User: The target is the Klebsiella pilus assembly protein PilZ: MVQRRRDPRFRLRHEHEFFCHGRHKNGENYLFEIKDISDGGCALMTRSPNLKFLSHNAILKNAILALAEYGEITVDLVIKNVVMVTLDDNEKSDSYYQISCQFKFRHLDNKKRIEKVLLDLIMEAKRKKRV

The starting antibody Fv, numbered sequentially along each chain, is: VH: DVQLKQSGSSLVQPSQSLSVTCTVSGFSLSEYATHWVRQSPGKGLEWLGVILWDGEAHYNAAFISRLSITKDNSKSQVFFKMNSLQARDTAIYYCARPSEPDNPFTAPAYWGQGTSVTVSS VL: DIQVTQTPSSLSASLGGKVTITCKTSQDINRLLAWYQHKPGKGPRLLIHYAKLKRPGIPSRFSGSGSGRDYSFSISNLEPEDIATYYCLQFVKFLTFGGGTKLEIK

Computed backbone of the complex, before any changes:
Amino acid sequence: MVQRRRDPRFRLRHEHEFFCHGRHKNGENYLFEIKDISDGGCALMTRSPNLKFLSHNAILKNAILALAEYGEITVDLVIKNVVMVTLDDNEKSDSYYQISCQFKFRHLDNKKRIEKVLLDLIMEAKRKKRV
Amino acid sequence: DVQLKQSGSSLVQPSQSLSVTCTVSGFSLSEYATHWVRQSPGKGLEWLGVILWDGEAHYNAAFISRLSITKDNSKSQVFFKMNSLQARDTAIYYCARPSEPDNPFTAPAYWGQGTSVTVSS
Amino acid sequence: DIQVTQTPSSLSASLGGKVTITCKTSQDINRLLAWYQHKPGKGPRLLIHYAKLKRPGIPSRFSGSGSGRDYSFSISNLEPEDIATYYCLQFVKFLTFGGGTKLEIK
Repeated sequence: MVQRRRDPRFRLRHEHEFFCHGRHKNGENYLFEIKDISDGGCALMTRSPNLKFLSHNAILKNAILALAEYGEITVDLVIKNVVMVTLDDNEKSDSYYQISCQFKFRHLDNKKRIEKVLLDLIMEAKRKKRV
Repeated sequence: DVQLKQSGSSLVQPSQSLSVTCTVSGFSLSEYATHWVRQSPGKGLEWLGVILWDGEAHYNAAFISRLSITKDNSKSQVFFKMNSLQARDTAIYYCARPSEPDNPFTAPAYWGQGTSVTVSS
Repeated sequence: DIQVTQTPSSLSASLGGKVTITCKTSQDINRLLAWYQHKPGKGPRLLIHYAKLKRPGIPSRFSGSGSGRDYSFSISNLEPEDIATYYCLQFVKFLTFGGGTKLEIK
């Protein structure tokens, strides 16, 4: 279904530390971690989402993808799925929300910027593997 | 090219007003907020206020009684005015823009060259 | 009103060494914190935002960390060009700078 028709995804590791920052209509800031990214979307992670703004097909306008050395890219995010992920860690039960998003670009240049970032990430991963 | 160009250095008499014009290029004031920040020898960097894309201004409480920030989108100019200057207001004044539009509460990433203001004794 | 307490107010360190600067806030700011370098005659330079994300072109010897109310900034392998005053900034609601840390290298 949705997973079967998806762009190639680059899974981010701890060393990447990319974030998605924005403001809900009520003025509340959100800061999500980016778990993976592709040409057409991303998966985000947070422990404290404001779920009333994250319904299916809701739009997070002017979300900022903060991509460290690759700069910031502003996109609209169309929410596709929100799931609670439960982690079993020894005696503790822990959980977070994973948010699946599609990009909606207001400027075609930002789509090209995402594509370049993905290419650079892939090339960097290959270079580290050879070293 | 994102640029913020400020009017030149000023020598101001005590109790008089300071006016600084920030002329921007490479972006639209209807899309971005503009912050004002000063650097003084005694206090370092100090946030003074912001004017939003829609023209609404917000000020640091310590300055609100004597500070006015306005703009003209068609001229790409932001106007900073501060009244009742004293010797302690001697500082370098900066205009600055956030990295992205529609969120004035991202860290300012683009800065003007600064306007050195001296309040004579 | 969010208070930002930056320590120390000044530092002296040797070339090649490492320094750490701390910012504490009066409330949880959820990593909406930035670090700036300010040199005489130049505008402030944004080094790090979101507590630990380096801006493009910032050397790897600069780093940031922290969450909640407690944040740290470090410079390793100190170079002469690092002589500057460093500031943290909270950007949750409006802006508040820390008091600054003047770095000298001996």

Every structure and binding effect discussed here is computed rather than measured. What does VL Pro56→Lys do?

Expert: It is predicted to weaken binding. VL Pro56, in CDR-L2, rests against target Glu69. Lysine might seem a good partner for that acid, but the mutant cannot be placed reliably on the target, so its contacts are unknown. The starting design remains the running best.

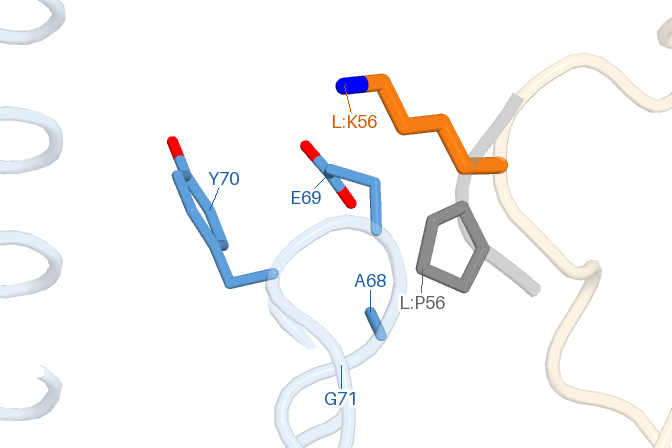
VL Pro56→Lys near target Ala68, Glu69 and Tyr70, with the old side chain gray, the new one orange and target residues blue. Only one of the repeated predictions is pictured each time, with dashes for its possible hydrogen bonds; a bond that most other predictions lack is treated as absent in the text.

User: What about VL Pro56→Gln?

Expert: This mutation is also predicted to be harmful. Proline's contact with target Glu69 again gives way to an uncertain complex. Since both a charged and a neutral replacement fare worse, the compact ring or its restraint on the backbone may be what matters. Proline stays.

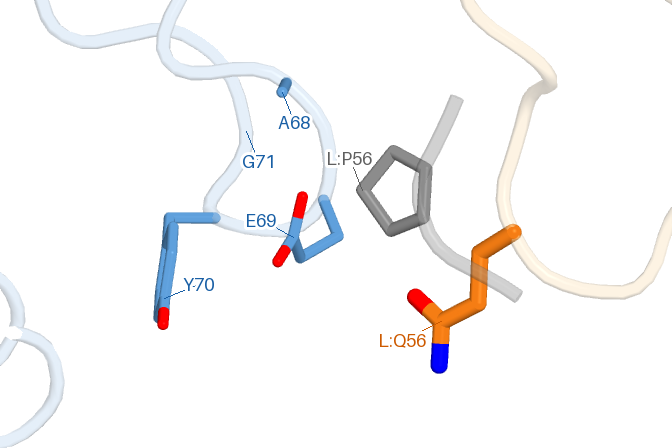
VL Pro56→Gln beside target Ala68, Glu69, Tyr70 and Gly71.

User: How does VL Tyr50→Thr fare?

Expert: The modelled interaction gets weaker, so tyrosine is kept. In CDR-L2, VL Tyr50 lies against target Phe19, His21, Leu31 and Ala66 and hydrogen-bonds to His21. The mutant has no dependable placement. Threonine has a hydroxyl too, but is probably too short to cover this largely nonpolar strand surface.

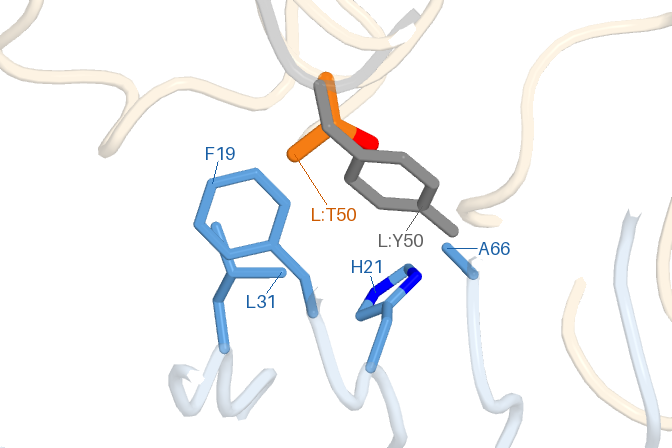
VL Tyr50→Thr overlaid on the earlier pose, with target Phe19, His21, Leu31 and Ala66.

User: And VL Leu53→Ile, in the same loop?

Expert: It is predicted to be harmful. VL Leu53 nestles among target Glu17, Phe19, Ala66 and Ala68, whereas the mutant's position is unresolved. Isoleucine is similarly hydrophobic but branches closer to the backbone, which may fit this patch poorly. Leucine stays.

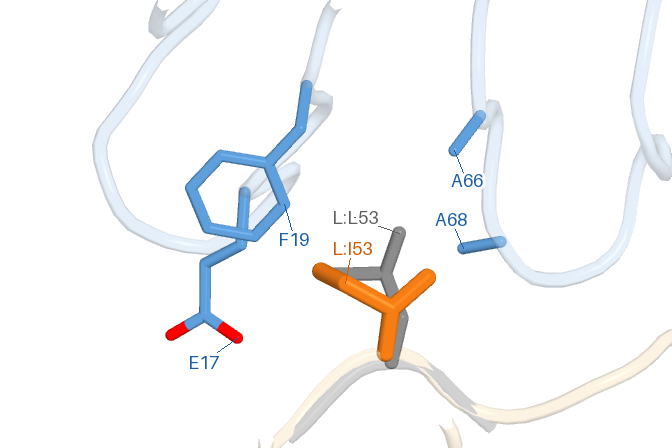
VL Leu53→Ile overlaid on the earlier pose, with target Glu17, Phe19, Ala66 and Ala68.

User: What happens with VH Asn103→Gln?

Expert: This CDR-H3 mutation is predicted to strengthen binding. Asparagine touches target Ile64; glutamine keeps that contact and adds a hydrogen bond to the backbone of target Asn62, plausibly because the extra methylene lets its amide reach. Elsewhere, VL Arg31 loses its salt bridge to target Glu33, while VL Leu32 and Tyr50 lose contact with target Leu31 and Phe19, respectively. Even so, the mutant becomes the running best.

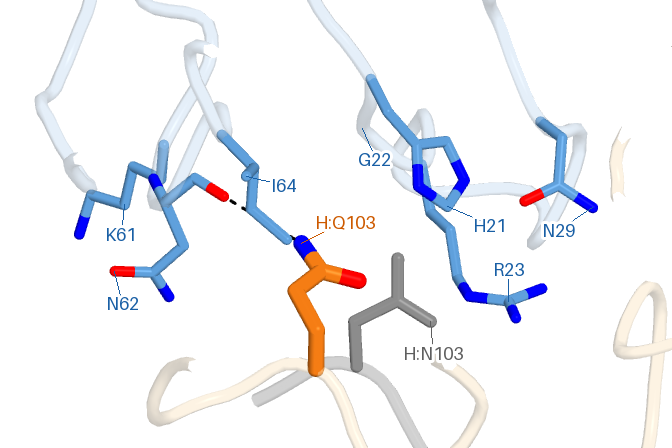
VH Asn103→Gln with target Gly22, Arg23, Lys61, Asn62 and Ile64.

User: What does VL Phe91→Pro do?

Expert: The modelled interaction gets much weaker. VL Phe91, in CDR-L3, only grazes target His21 and Arg23, so direct contacts do not explain why the mutant lacks a reliable fit. The aromatic ring may support neighboring loops, or proline may distort the backbone. Phenylalanine is retained.

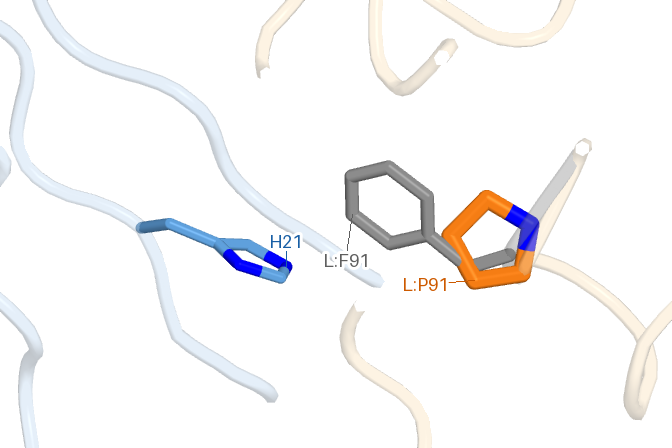
VL Phe91→Pro overlaid on the earlier pose, near target His21.

User: How about VH Asp102→Gly?

Expert: It is predicted to be very helpful, and it joins VH Gln103 in the running best. The aspartate leans on target Asn62, which glycine hardly reaches. The gains appear nearby in CDR-H3: VH Glu100 now touches target Ile73, and VH Gln103 contacts target Gly22 and hydrogen-bonds to Arg23. Glycine's flexibility, or the removal of a charged side chain, may let the loop settle more closely.

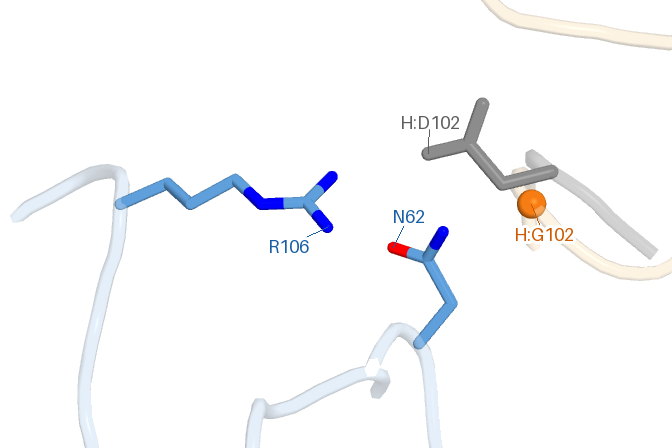
VH Asp102→Gly with target Asn62 and Arg106.

User: What comes of VL Val92→Asn?

Expert: Predicted binding is essentially unchanged. In CDR-L3, valine's backbone hydrogen-bonds to target Arg23 and Asn29. Asparagine keeps the backbone bond to Asn29 and adds one through its side chain, but drops the bond to Arg23. VH Gln103, Pro104 and Phe105 also lose interactions with that arginine. Gain and losses may cancel, and the running best keeps valine.

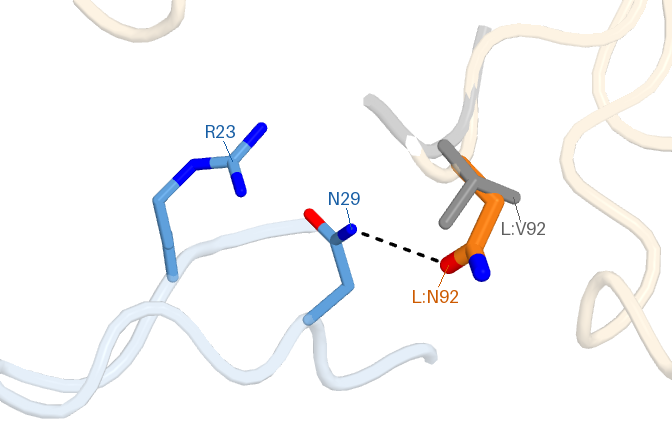
VL Val92→Asn with target Arg23 and Asn29.

User: And VL Leu32→Asn?

Expert: This is predicted to weaken binding greatly. VL Leu32, in CDR-L1, sits against target His21 and Asn29, and no trustworthy arrangement emerges for the mutant. Asparagine is close in size but polar, so burying it without suitable hydrogen-bond partners may be costly. Leucine stays.

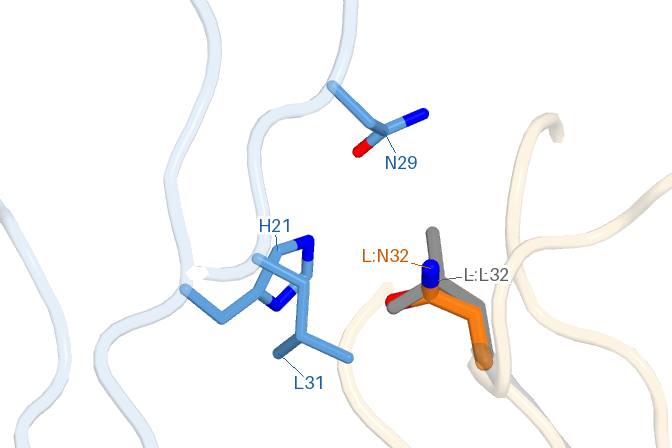
VL Leu32→Asn overlaid on the earlier pose, with target His21, Asn29 and Leu31.

User: What is the effect of VL Tyr50→Phe?

Expert: It is predicted to be very harmful. In the running best, tyrosine contacts target Phe19, His21, Leu31 and Ala66. Phenylalanine touches only His21 and Leu31 and loses the hydrogen bond to His21. The antibody also shifts: VH Ser99 loses its hydrogen bond to target Glu72, and VH Glu100 gives up packing against Glu72 and Ile73 while its charge comes close to that of Glu72.

New hydrogen bonds, from the VH Phe105 backbone to target Asn29 and from VL Asp28 to target Ser48, do not compensate. The tyrosine hydroxyl seems to help fix the antibody's orientation, and it is kept.

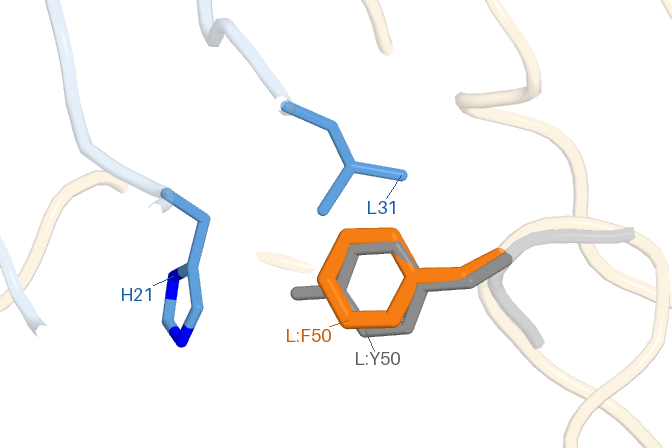
VL Tyr50→Phe with target His21 and Leu31, the old binder overlaid on the new pose.

User: How does VL Leu53→Met fare?

Expert: It is predicted to be harmless, with no gain to carry forward. Leucine here contacts target Phe19, Ala66 and Ala68; methionine keeps these and adds Phe18. Set beside the isoleucine result, this suggests that the site accepts hydrophobic side chains that are unbranched next to the backbone.

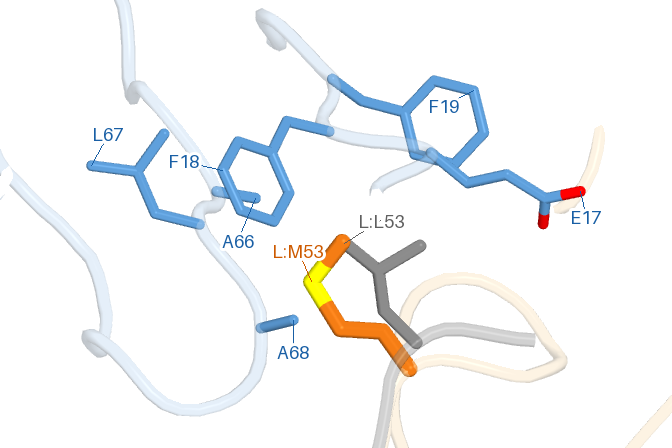
VL Leu53→Met with target Phe18, Phe19, Ala66 and Ala68.

User: What about VH Phe105→Tyr, VL His49→Phe and VL Tyr50→Phe together?

Expert: The modelled interaction gets far weaker, and none is adopted. Beforehand, VH Phe105 lies against target Arg23 and bonds to it through the backbone, framework residue VL His49 touches and hydrogen-bonds to target Glu72, and VL Tyr50 bonds to target His21. The mutant's placement is uncertain, but neither VL phenylalanine could make those side-chain bonds. VL Tyr50→Phe is very harmful alone in the predictions, so the other mutations cannot be judged separately.

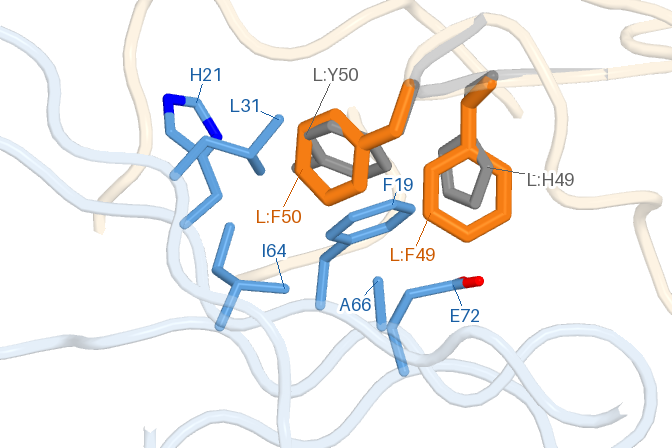
VL Tyr50→Phe and His49→Phe overlaid on the earlier pose, with target Phe19, His21 and Glu72.

User: What does VL Arg31→Phe do?

Expert: The modelled interaction stays about as strong. Both side chains at this CDR-L1 position touch target Leu31, so the positive charge appears dispensable. Elsewhere, VH Glu100 loses contact with target Ile64, and VH Pro104 with target Arg23. The running best is unchanged.

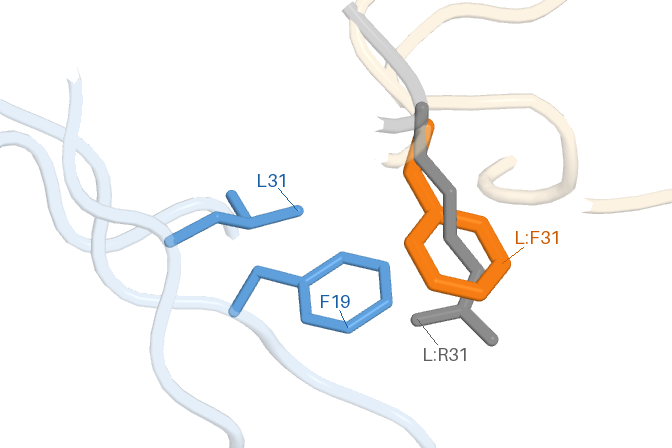
VL Arg31→Phe with target Phe19 and Leu31.

User: And the combination of VH Ser99→Thr, VH Gly102→Asp and VL Leu32→Glu?

Expert: It is predicted to weaken binding sharply and is set aside. In the running best, VH Ser99 hydrogen-bonds to target Glu72, VH Gly102 skims target Asn62, and VL Leu32 meets target His21 and Asn29. The mutant's contacts cannot be assigned reliably. It undoes the helpful glycine and puts a charge where asparagine already fares badly. Either could contribute, and threonine's effect is not isolated.

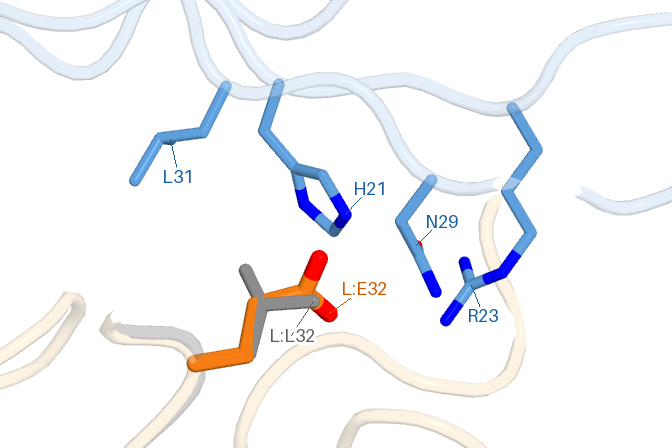
VL Leu32→Glu overlaid on the earlier pose, with target His21, Arg23, Asn29 and Leu31.

User: What about VH Thr106→Leu, VL Arg31→Ile and VL Val92→Asn together?

Expert: The modelled interaction gets stronger, and all three enter the running best. In CDR-H3, VH Thr106 only brushes target His21 and Ile64, whereas leucine presses against Ile64. VL Ile31 keeps arginine's contact with target Leu31 and adds Phe19. VL Asn92 retains the backbone bonds to target Arg23 and Asn29 and adds a side-chain bond to Asn29.

CDR-H3 also adjusts. VH Gln103 gains hydrogen bonds to the backbone of target Arg23 and Lys61, and the VH Pro104 backbone bonds to Arg23. Meanwhile, VH Ser99 loses its bond to target Glu72, and VH Glu100 loses its contact with target Ile73 and its bond to the Thr74 backbone. Better hydrophobic coverage is a plausible explanation, since VL Val92→Asn alone is neutral, but no single mutation can take the credit.

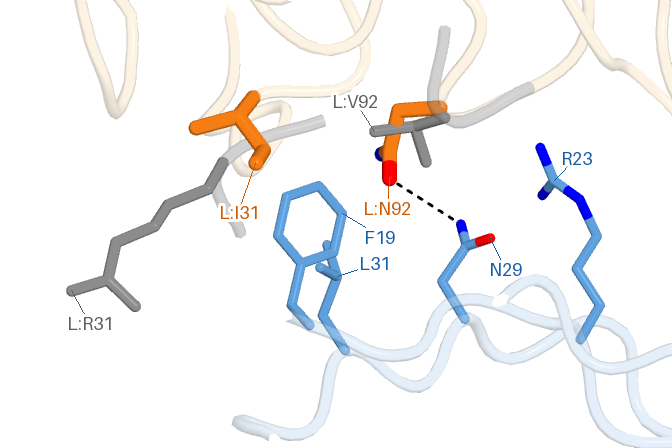
VL Val92→Asn and Arg31→Ile with target Phe19, Arg23, Asn29 and Leu31.

User: How does VH Pro104→Lys fare?

Expert: It is predicted to be harmless but no better, so proline stays. Proline lies against target Arg23 and bonds to it through the backbone. Lysine makes only glancing contact there, and VH Gln103 loses its bond to the target Lys61 backbone. The contacts do not explain why these losses cost so little.

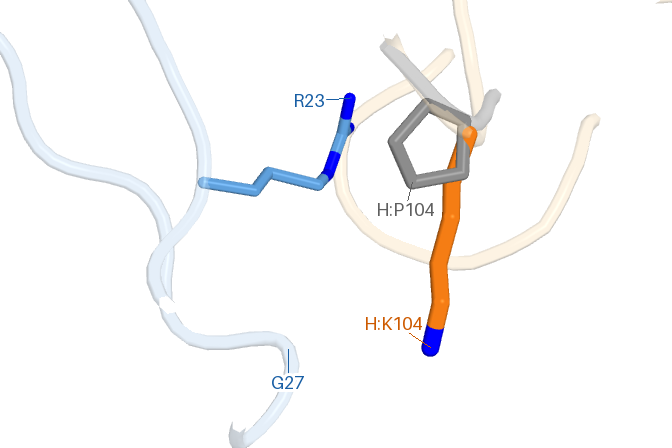
VH Pro104→Lys with target Arg23 and Gly27.

User: What happens with VH Glu100→Gln?

Expert: Predicted binding holds about level. Both side chains contact target Ile64 and Glu72 and hydrogen-bond to Thr74, suggesting that shape and hydrogen bonding matter more here than charge. Glutamate is retained.

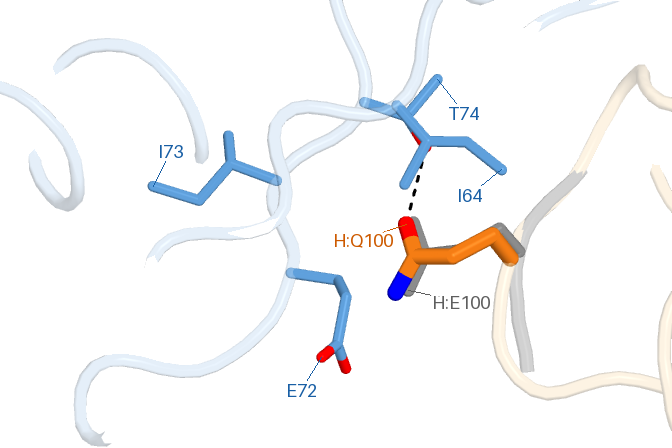
VH Glu100→Gln with target Ile64, Glu72, Ile73 and Thr74.

User: Which design is best overall, and what does this target want from a binder?

Expert: The best design carries VH Asp102→Gly, Asn103→Gln and Thr106→Leu with VL Arg31→Ile and Val92→Asn. It is predicted to bind far more strongly than the start, with a confidently modelled interface: VH: DVQLKQSGSSLVQPSQSLSVTCTVSGFSLSEYATHWVRQSPGKGLEWLGVILWDGEAHYNAAFISRLSITKDNSKSQVFFKMNSLQARDTAIYYCARPSEPGQPFLAPAYWGQGTSVTVSS VL: DIQVTQTPSSLSASLGGKVTITCKTSQDINILLAWYQHKPGKGPRLLIHYAKLKRPGIPSRFSGSGSGRDYSFSISNLEPEDIATYYCLQFNKFLTFGGGTKLEIK

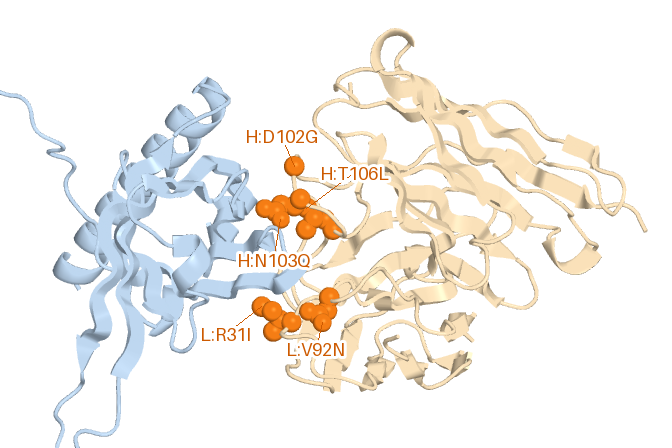
The final complex, with the target pale blue, the binder pale orange and side chains that differ from the start as orange spheres.

On the strand surface around target Phe19, His21 and Leu31, the predictions favor hydrophobic cover with a polar anchor: tyrosine at VL 50 bonding to His21, leucine at VL 32, and leucine or methionine at VL 53. VL 31 is more permissive, with isoleucine in the best design. Nearby, VL His49 hydrogen-bonds to target Glu72 and VL Lys52 forms a salt bridge with target Glu17, though neither is tested alone.

Around target Arg23 and Lys61 to Ile64, they favor glycine at VH 102 and glutamine at VH 103, whose amide reaches the target backbone. The backbones of VH 104 and 105 and VL 91 and 92 hold target Arg23. VH Leu106 against target Ile64 and VL Asn92 bonded to target Asn29 are supported only in combination with VL Ile31. VH 100 accepts glutamate or glutamine, and VH 104 proline or lysine.

The predictions argue against replacing VL Tyr50 with threonine or phenylalanine, making VL 32 polar, putting isoleucine at VL 53 or proline at VL 91, exchanging VL Pro56 for a long polar side chain, and restoring aspartate at VH 102.